Fitting a minibinder to a bacterial flavodoxin-like protein

A tryptophan on one of the target's helices stood at the centre of this site, with a pair of leucines to one side and a strand bearing arginine and isoleucine to the other. The target was a bacterial protein containing a flavodoxin-like domain, and the binder was a 65-residue chain with two helices joined by a loop.

Target sequence: MSNTLVVYYSLTGHTRQIAEAITAAHDADLEAIEDTFNRDTGLGRPRSAIEGLLGLRSSITPPKHDPSEYDLVVVGTPVWAARLSSPVRAYLSQQRASLERVAFFSTQGGIGGKWALQNMATVCGQWPIARMIISESQLNTPVAEEKVAQFVSEIGKG

Starting binder sequence: QSLAAARELLRPSVARLKAEFPAEEEINKAWNAEGNDNDDESEEESEIVRQFLKSAIEIFESLLQ

In silico complex, binder last:
């Protein structure tokens, strides 16, 4: 039986929805990355895109789970300007030495998820055992359900 | 002048972007060569994004000169 941690950041709830679906279908602990900056006001959304593009790491609270205690860590991010989000970049940068096996997923309103996942692999220094991209238009449709089932099947093999 | 100070604050971030991008390009080549990519993003959309990122890095470098 694999010991799995699912870690994600979500600004608008879309990434959280997928992280929860993965956790419901796969035996895993779940952790939300907590960003200390409030992004819901004014220029928070444009700032998020700029932070993603420039490769900045936001301030996050210390993790509640130690990723080194898990056989697999699944990391989820919204796509910000074809990059991983700055809170997820902070997490991966801080925990890089503790991550041995990873799988990645992203949620996006447009395109760029493939490059965001490649960016995650580069930051993490690990090739993921599984990867999944969910477009926001696919949420709450059978397509997203099928992708999550496929992704869970892939991570269950390891 | 505050512009010069802003350039120095951003310089490490731009250096990191520039260092990361060649590795991302190699990963992209490897993923495309596998032919088992099941995501929704086509190779053409991926190329558009690659050009966007490359151009952004070049613009940032130019601003730091």
């Amino acid at each position: 039986m694999s010991n799995t941690l699912v870690v994600y950041y979500s600004l608008t709830g879309h990434t959280r929805q997928i992280a929860e679906a993965i956790t419901a279908a796969h035996d895993a602990d779940l952790e939300a990355i907590e960003d200390t900056f409030n992004r819901d006001t004014g220029l928070g959304r444009p700032r998020s895109a700029i932070e993603g593009l420039l490769g900045l790491r936001s301030s996050i609270t210390p993790p509640k789970h130690d990723p080194s205690e898990y056989d697999l860590v699944v990391v989820g991010t919204p796509v910000w300007a074809a990059r991983l989000s700055s809170p997820v970049r902070a997490y991966l940068s801080q925990q890089r030495a503790s991550l041995e096996r990873v799988a990645f997923f992203s949620t996006q309103g447009g395109i760029g998820g493939k490059w965001a996942l490649q960016n995650m692999a580069t930051v993490c220094g690990q090739w993921p055992i599984a990867r999944m991209i969910i477009s926001e238009s696919q949420l709450n449709t059978p397509v997203a359900e099928e992708k999550v089932a496929q992704f869970v099947s892939e991570i269950g093999k390891g | 002048q505050s512009l010069a100070a802003a350039r120095e604050l951003l310089r490490p971030s731009v250096a990191r972007l520039k260092a990361e991008f060649p590795a991302e390009e190699e990963i992209n080549k490897a993923w495309n060569a596998e032919g088992n990519d099941n995501d929704d993003e086509s190779e053409e959309e991926s190329e558009i994004v690659r050009q966007f990122l490359k151009s952004a890095i070049e613009i940032f470098e130019s601003l730091l000169q």

Both binder helices touched that tryptophan, Trp115. Each candidate was made by mutating the baseline, the best design up to that point, and was compared with it. All structures and effects came from computational prediction, and none was measured.

With Ser42 changed to Thr, the binder was predicted to bind the target about as before. Neither side chain made steady contact from this loop position, so the added methyl group had little to act on. The baseline was kept.

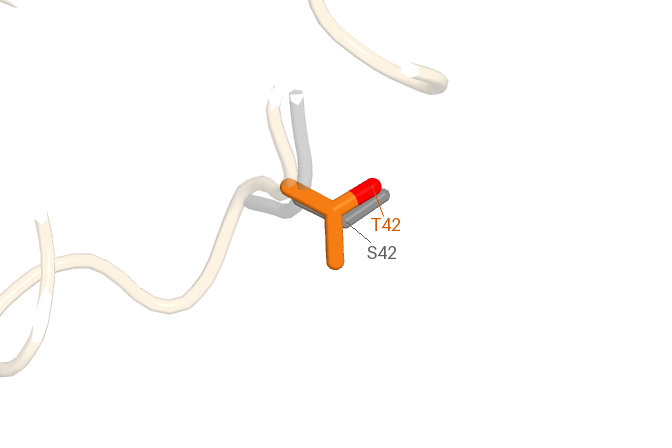
Ser42 to Thr, with the old side chain gray and the new one orange; target residues, blue in these close-ups, are too distant to appear here. Dashes in these pictures mark polar contacts in a single prediction; only those that persist from model to model count as bonds in the text.

The Val49 to Ala variant had a higher predicted affinity than the baseline. Valine, on the second helix, had packed against the target's Ile111, Gly112 and Trp115, whereas alanine touched only Trp115. The smaller side chain may have let the helices settle differently, since binder Glu20 gained a salt bridge to target Arg83 and binder Arg16 a hydrogen bond to the backbone of target Leu54. This candidate became the baseline.

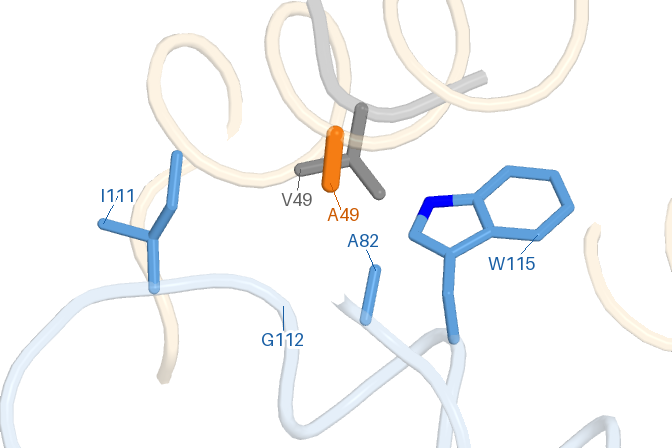
Val49 to Ala, beside target Ala82, Ile111, Gly112 and Trp115.

For Pro12 to Arg, predicted binding suffered. Neither residue steadily touched the target from this point in the first helix. Farther along, binder Trp31 lost its packing on target Ala121 and Pro128, but the contacts did not reveal why. Proline stayed.

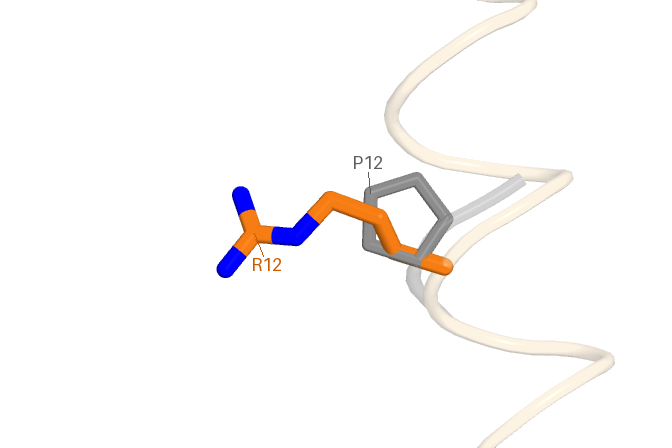
Pro12 to Arg, with no target residue near enough to draw.

When introduced into the loop, Glu41 to Tyr greatly impaired predicted binding. Glutamate had hydrogen-bonded to the backbone of target Gly112, Gly113 and Lys114, while tyrosine instead lay against Lys114 and Ile133. A carboxylate is well suited to accepting bonds from backbone amides, and ring packing apparently could not replace them. The mutation was discarded.

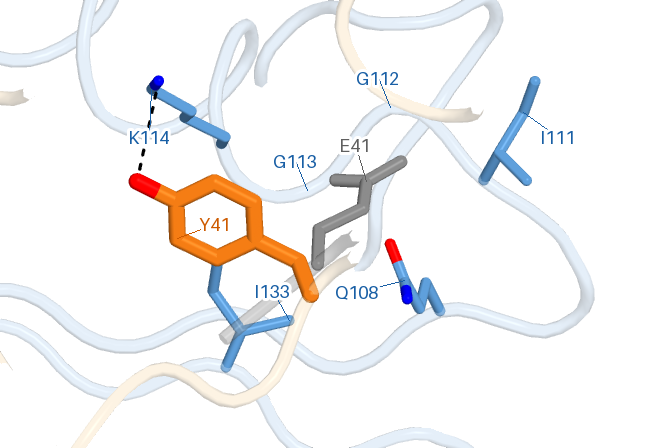
Glu41 to Tyr, near target Ile111, Gly112, Gly113, Lys114 and Ile133.

With its own Leu53 changed to Ser, the binder was expected to bind far less readily. This second-helix leucine had packed against the target's Ala82, Arg83 and Trp115. Serine retained only Trp115, and although it formed a hydrogen bond there, it probably left a nonpolar space unfilled. Leucine was retained.

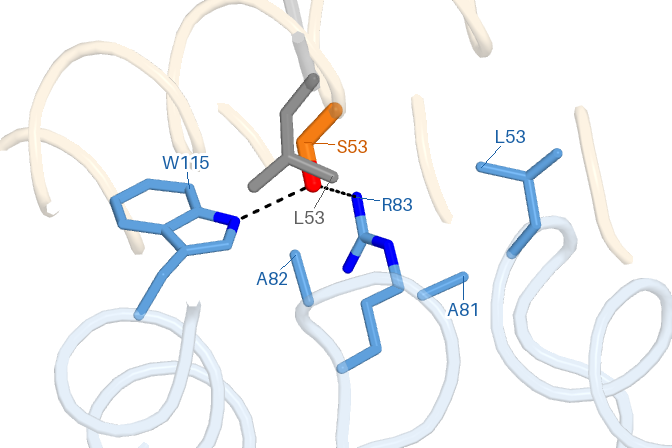
Binder Leu53 to Ser, facing target Ala82, Arg83 and Trp115.

The Leu10 to Phe variant had a lower predicted affinity. Both side chains packed on target Leu54, but binder Ser13 and Arg16 lost their hydrogen bonds to that residue's backbone. The bulkier ring may have nudged the first helix away, and it was not kept.

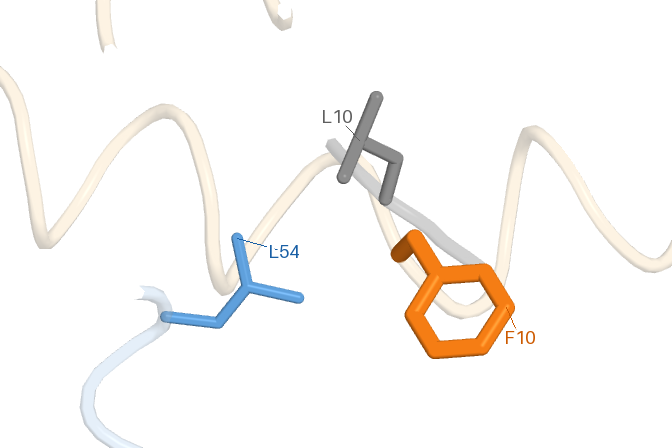
Leu10 to Phe, next to target Leu54.

In the case of Glu34 to Lys, modelled binding weakened. Glutamate, late in the first helix, had formed a salt bridge with target Arg131; lysine rested on target Trp127 instead. Placing a positive charge near the arginine was the likely cost, and the baseline stood.

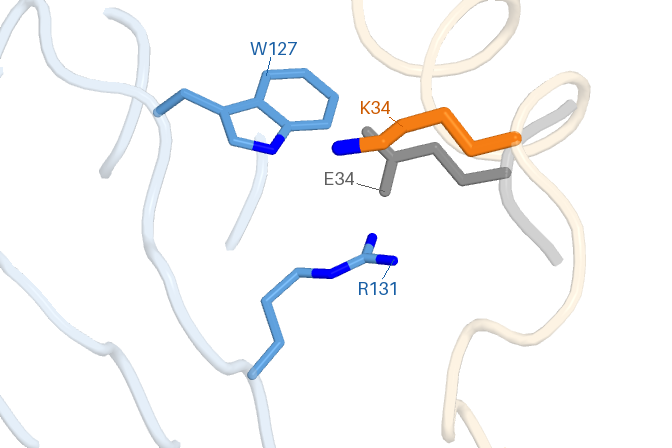
Glu34 to Lys, near target Trp127 and Arg131.

Introducing Glu41 to Phe impaired predicted binding, though less than tyrosine had. This ring also packed on target Lys114 and Ile133 and gave up the bonds to the backbone from Gly112 to Lys114. Together the two aromatic variants suggested that those bonds mattered more than added nonpolar surface. Glutamate remained.

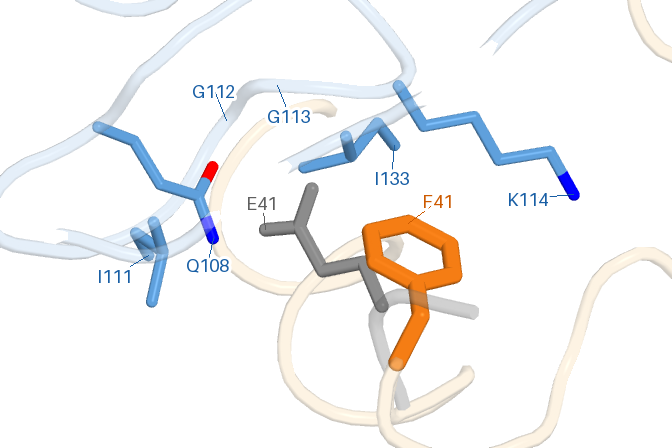
Glu41 to Phe, near target Ile111, Gly112, Gly113, Lys114 and Ile133.

After Phe52 was changed to Leu, the binder was predicted to bind much less readily. The ring had reached from the second helix to the target's Leu53 and Ala81, whereas leucine made no steady contact. Hydrophobic character without sufficient reach seemed inadequate here, and the candidate was dropped.

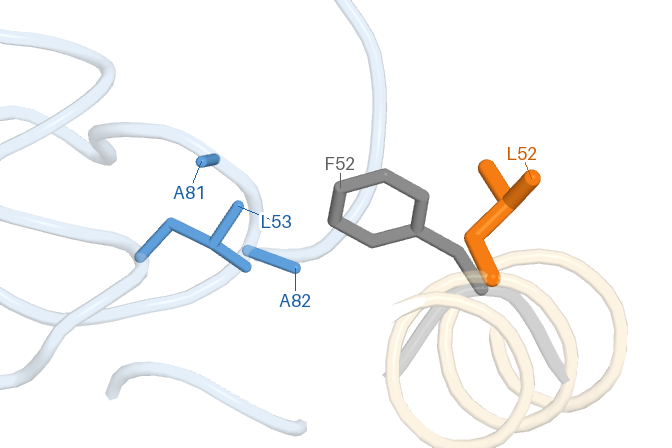
Phe52 to Leu, opposite target Leu53, Ala81 and Ala82.

The Asp39 to Val variant had a higher computed affinity. In the loop, aspartate had formed a salt bridge with target Arg131 and touched Ile133. Valine gave up the bridge but packed against Lys114, Leu117, Arg131 and Ile133. Lysine and arginine have long hydrocarbon stems, so this patch was probably more nonpolar than its charges implied. Val39 joined Ala49 in the baseline.

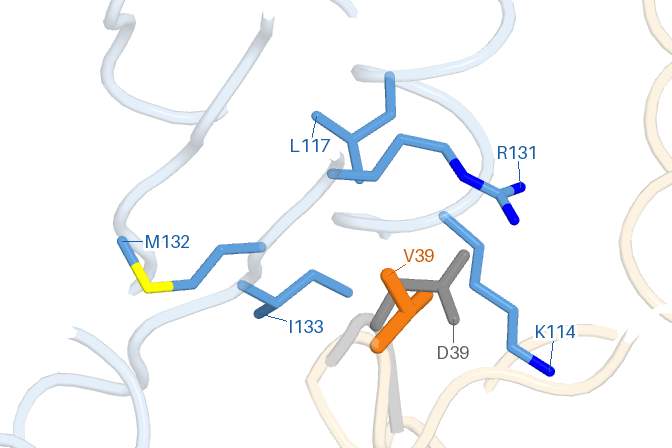
Asp39 to Val, among target Lys114, Leu117, Arg131, Met132 and Ile133.

For Arg50 to Asn, predicted binding suffered badly. Both residues packed on target Trp115 from the second helix, so the local contacts did not explain the size of the effect. Arginine can stack its positive charge on an aromatic ring, which may have contributed, and binder Ser13 and Arg16 also lost their bonds to target Leu54. Arginine was kept.

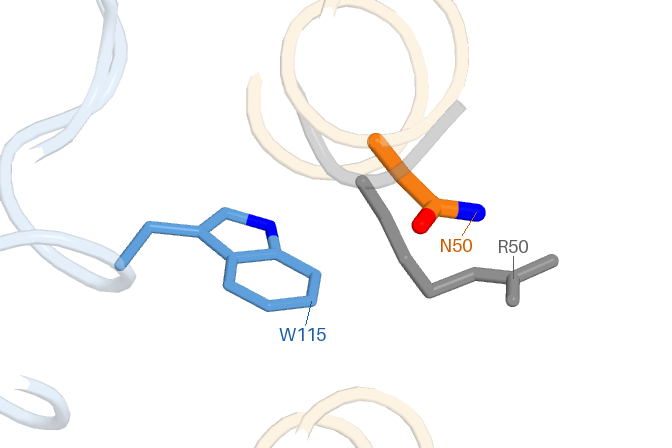
Arg50 to Asn, against target Trp115.

When introduced into the second helix, Ile48 to Phe had little effect on predicted binding. Either side chain packed on target Ile111, and no other contact changed. The position appeared to tolerate a larger hydrophobic group without rewarding it, so the baseline was unchanged.

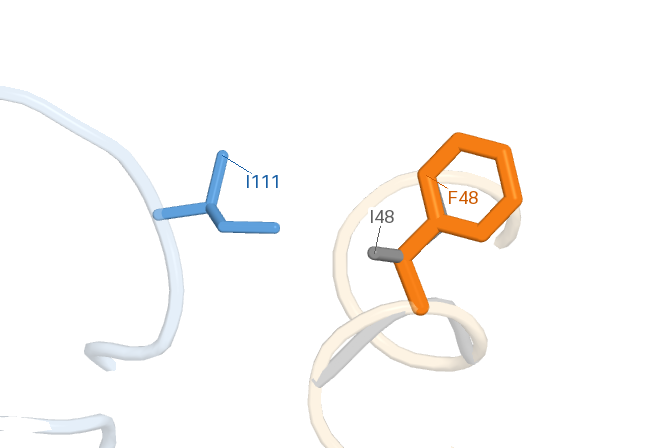
Ile48 to Phe, beside target Ile111.

With Leu9 changed to Phe and Leu17 to Met, the binder was predicted to bind more readily. Both positions lay in the first helix. Phe9 grazed target Leu54 and Leu56, where leucine had made no steady contact, and Met17 brushed target Leu53, where leucine had brushed both Leu53 and Arg83. Such faint contacts explained little, and neither mutation could be credited separately. Both entered the baseline.

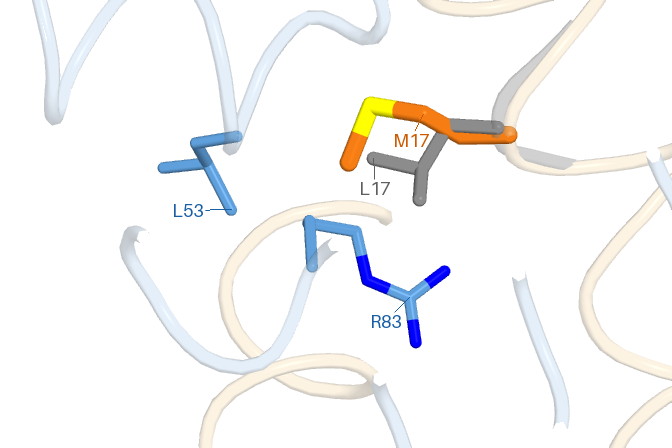
Leu17 to Met, near target Leu53 and Arg83.

The Val39 to Asp reversion had a lower predicted affinity. The salt bridge to target Arg131 returned, but packing on Lys114 and Leu117 disappeared, and neighbouring binder Asp40 lost its hydrogen bond to target Gln138. This supported the inference that nonpolar packing served better here than charge pairing. Valine stayed.

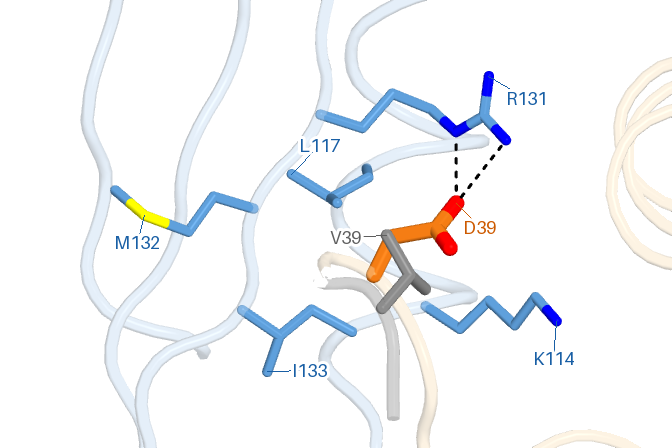
Val39 to Asp, among target Lys114, Leu117, Arg131, Met132 and Ile133.

For Ala23 to Ile together with Ile48 to Phe, modelled binding was essentially unaffected. Ile23, in the first helix, packed on target Thr122, which alanine had only skimmed, and Phe48 again lay against target Ile111. The extra bulk brought no evident benefit, and neither mutation was adopted.

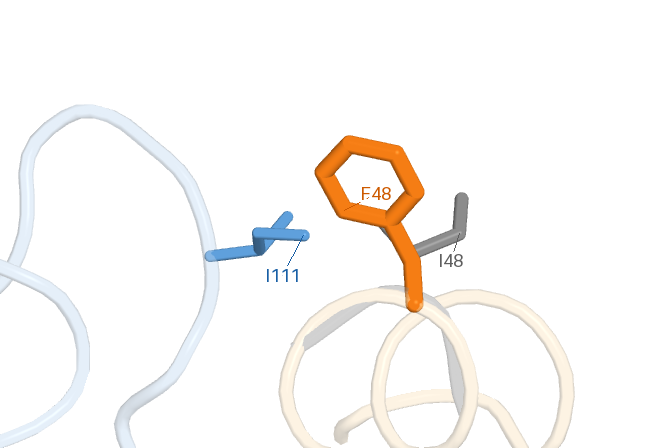
Ile48 to Phe in the double mutant, beside target Ile111.

Introduced together, Val39 to Tyr and Glu45 to Ile impaired predicted binding. Tyrosine kept valine's contacts with target Lys114, Arg131 and Ile133 but missed Leu117. Ile45, in the second helix, packed on target Ile111 as glutamate had. The ring may have fitted the patch poorly, but the loss could not be assigned to either mutation alone, and both were set aside.

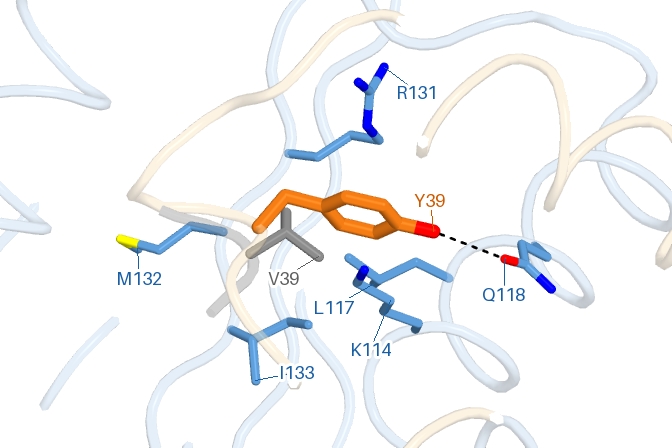
Val39 to Tyr, near target Lys114, Leu117, Arg131 and Ile133.

With binder Leu53 changed to Gln, the design was expected to bind far less readily. Glutamine still touched target Ala82 and Trp115 and exchanged packing on Arg83 for a hydrogen bond. Since both a short and a long polar side chain had fared badly, the position probably needed hydrophobic character. The baseline stood.

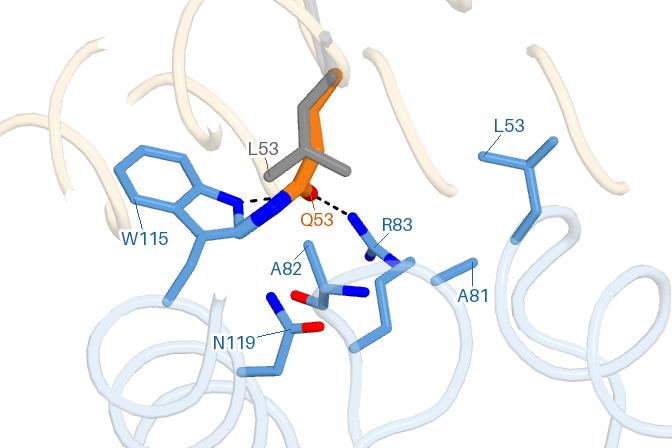
Binder Leu53 to Gln, facing target Ala82, Arg83 and Trp115.

The best design therefore carried Leu9 to Phe, Leu17 to Met, Asp39 to Val and Val49 to Ala. Its predicted binding was far better than that of the starting design, and its interface was modelled with confidence.

Final binder sequence: QSLAAAREFLRPSVARMKAEFPAEEEINKAWNAEGNDNVDESEEESEIARQFLKSAIEIFESLLQ

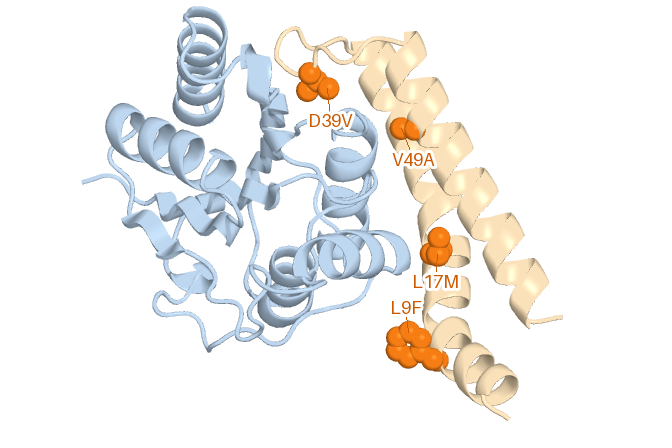
The whole final complex, with the target pale blue, the binder pale orange and the mutated side chains as orange spheres.

Overall, the predictions favored a binder that surrounded the target's Trp115 with a small Ala49, a hydrophobic Leu53 and a long, positive Arg50. Binder Phe52 supplied the reach to target Leu53 and Ala81, and Phe9 and Met17 were favored as a pair near the target's leucines. In the loop, a compact nonpolar Val39 suited the patch around target Leu117 and Ile133. Acidic side chains were preferred at binder position 41, facing the target backbone from Gly112 to Lys114, and at 34, facing target Arg131. Binder Glu20, Glu24 and Trp31 also made extensive contact, although they were never varied.

The predictions argued against polar residues at binder position 53, aromatic rings at 41 or 10, the shorter replacements tried at 50 and 52, lysine at 34, arginine at 12 and aspartate at 39. Added bulk at 23, 42 and 48 made little difference.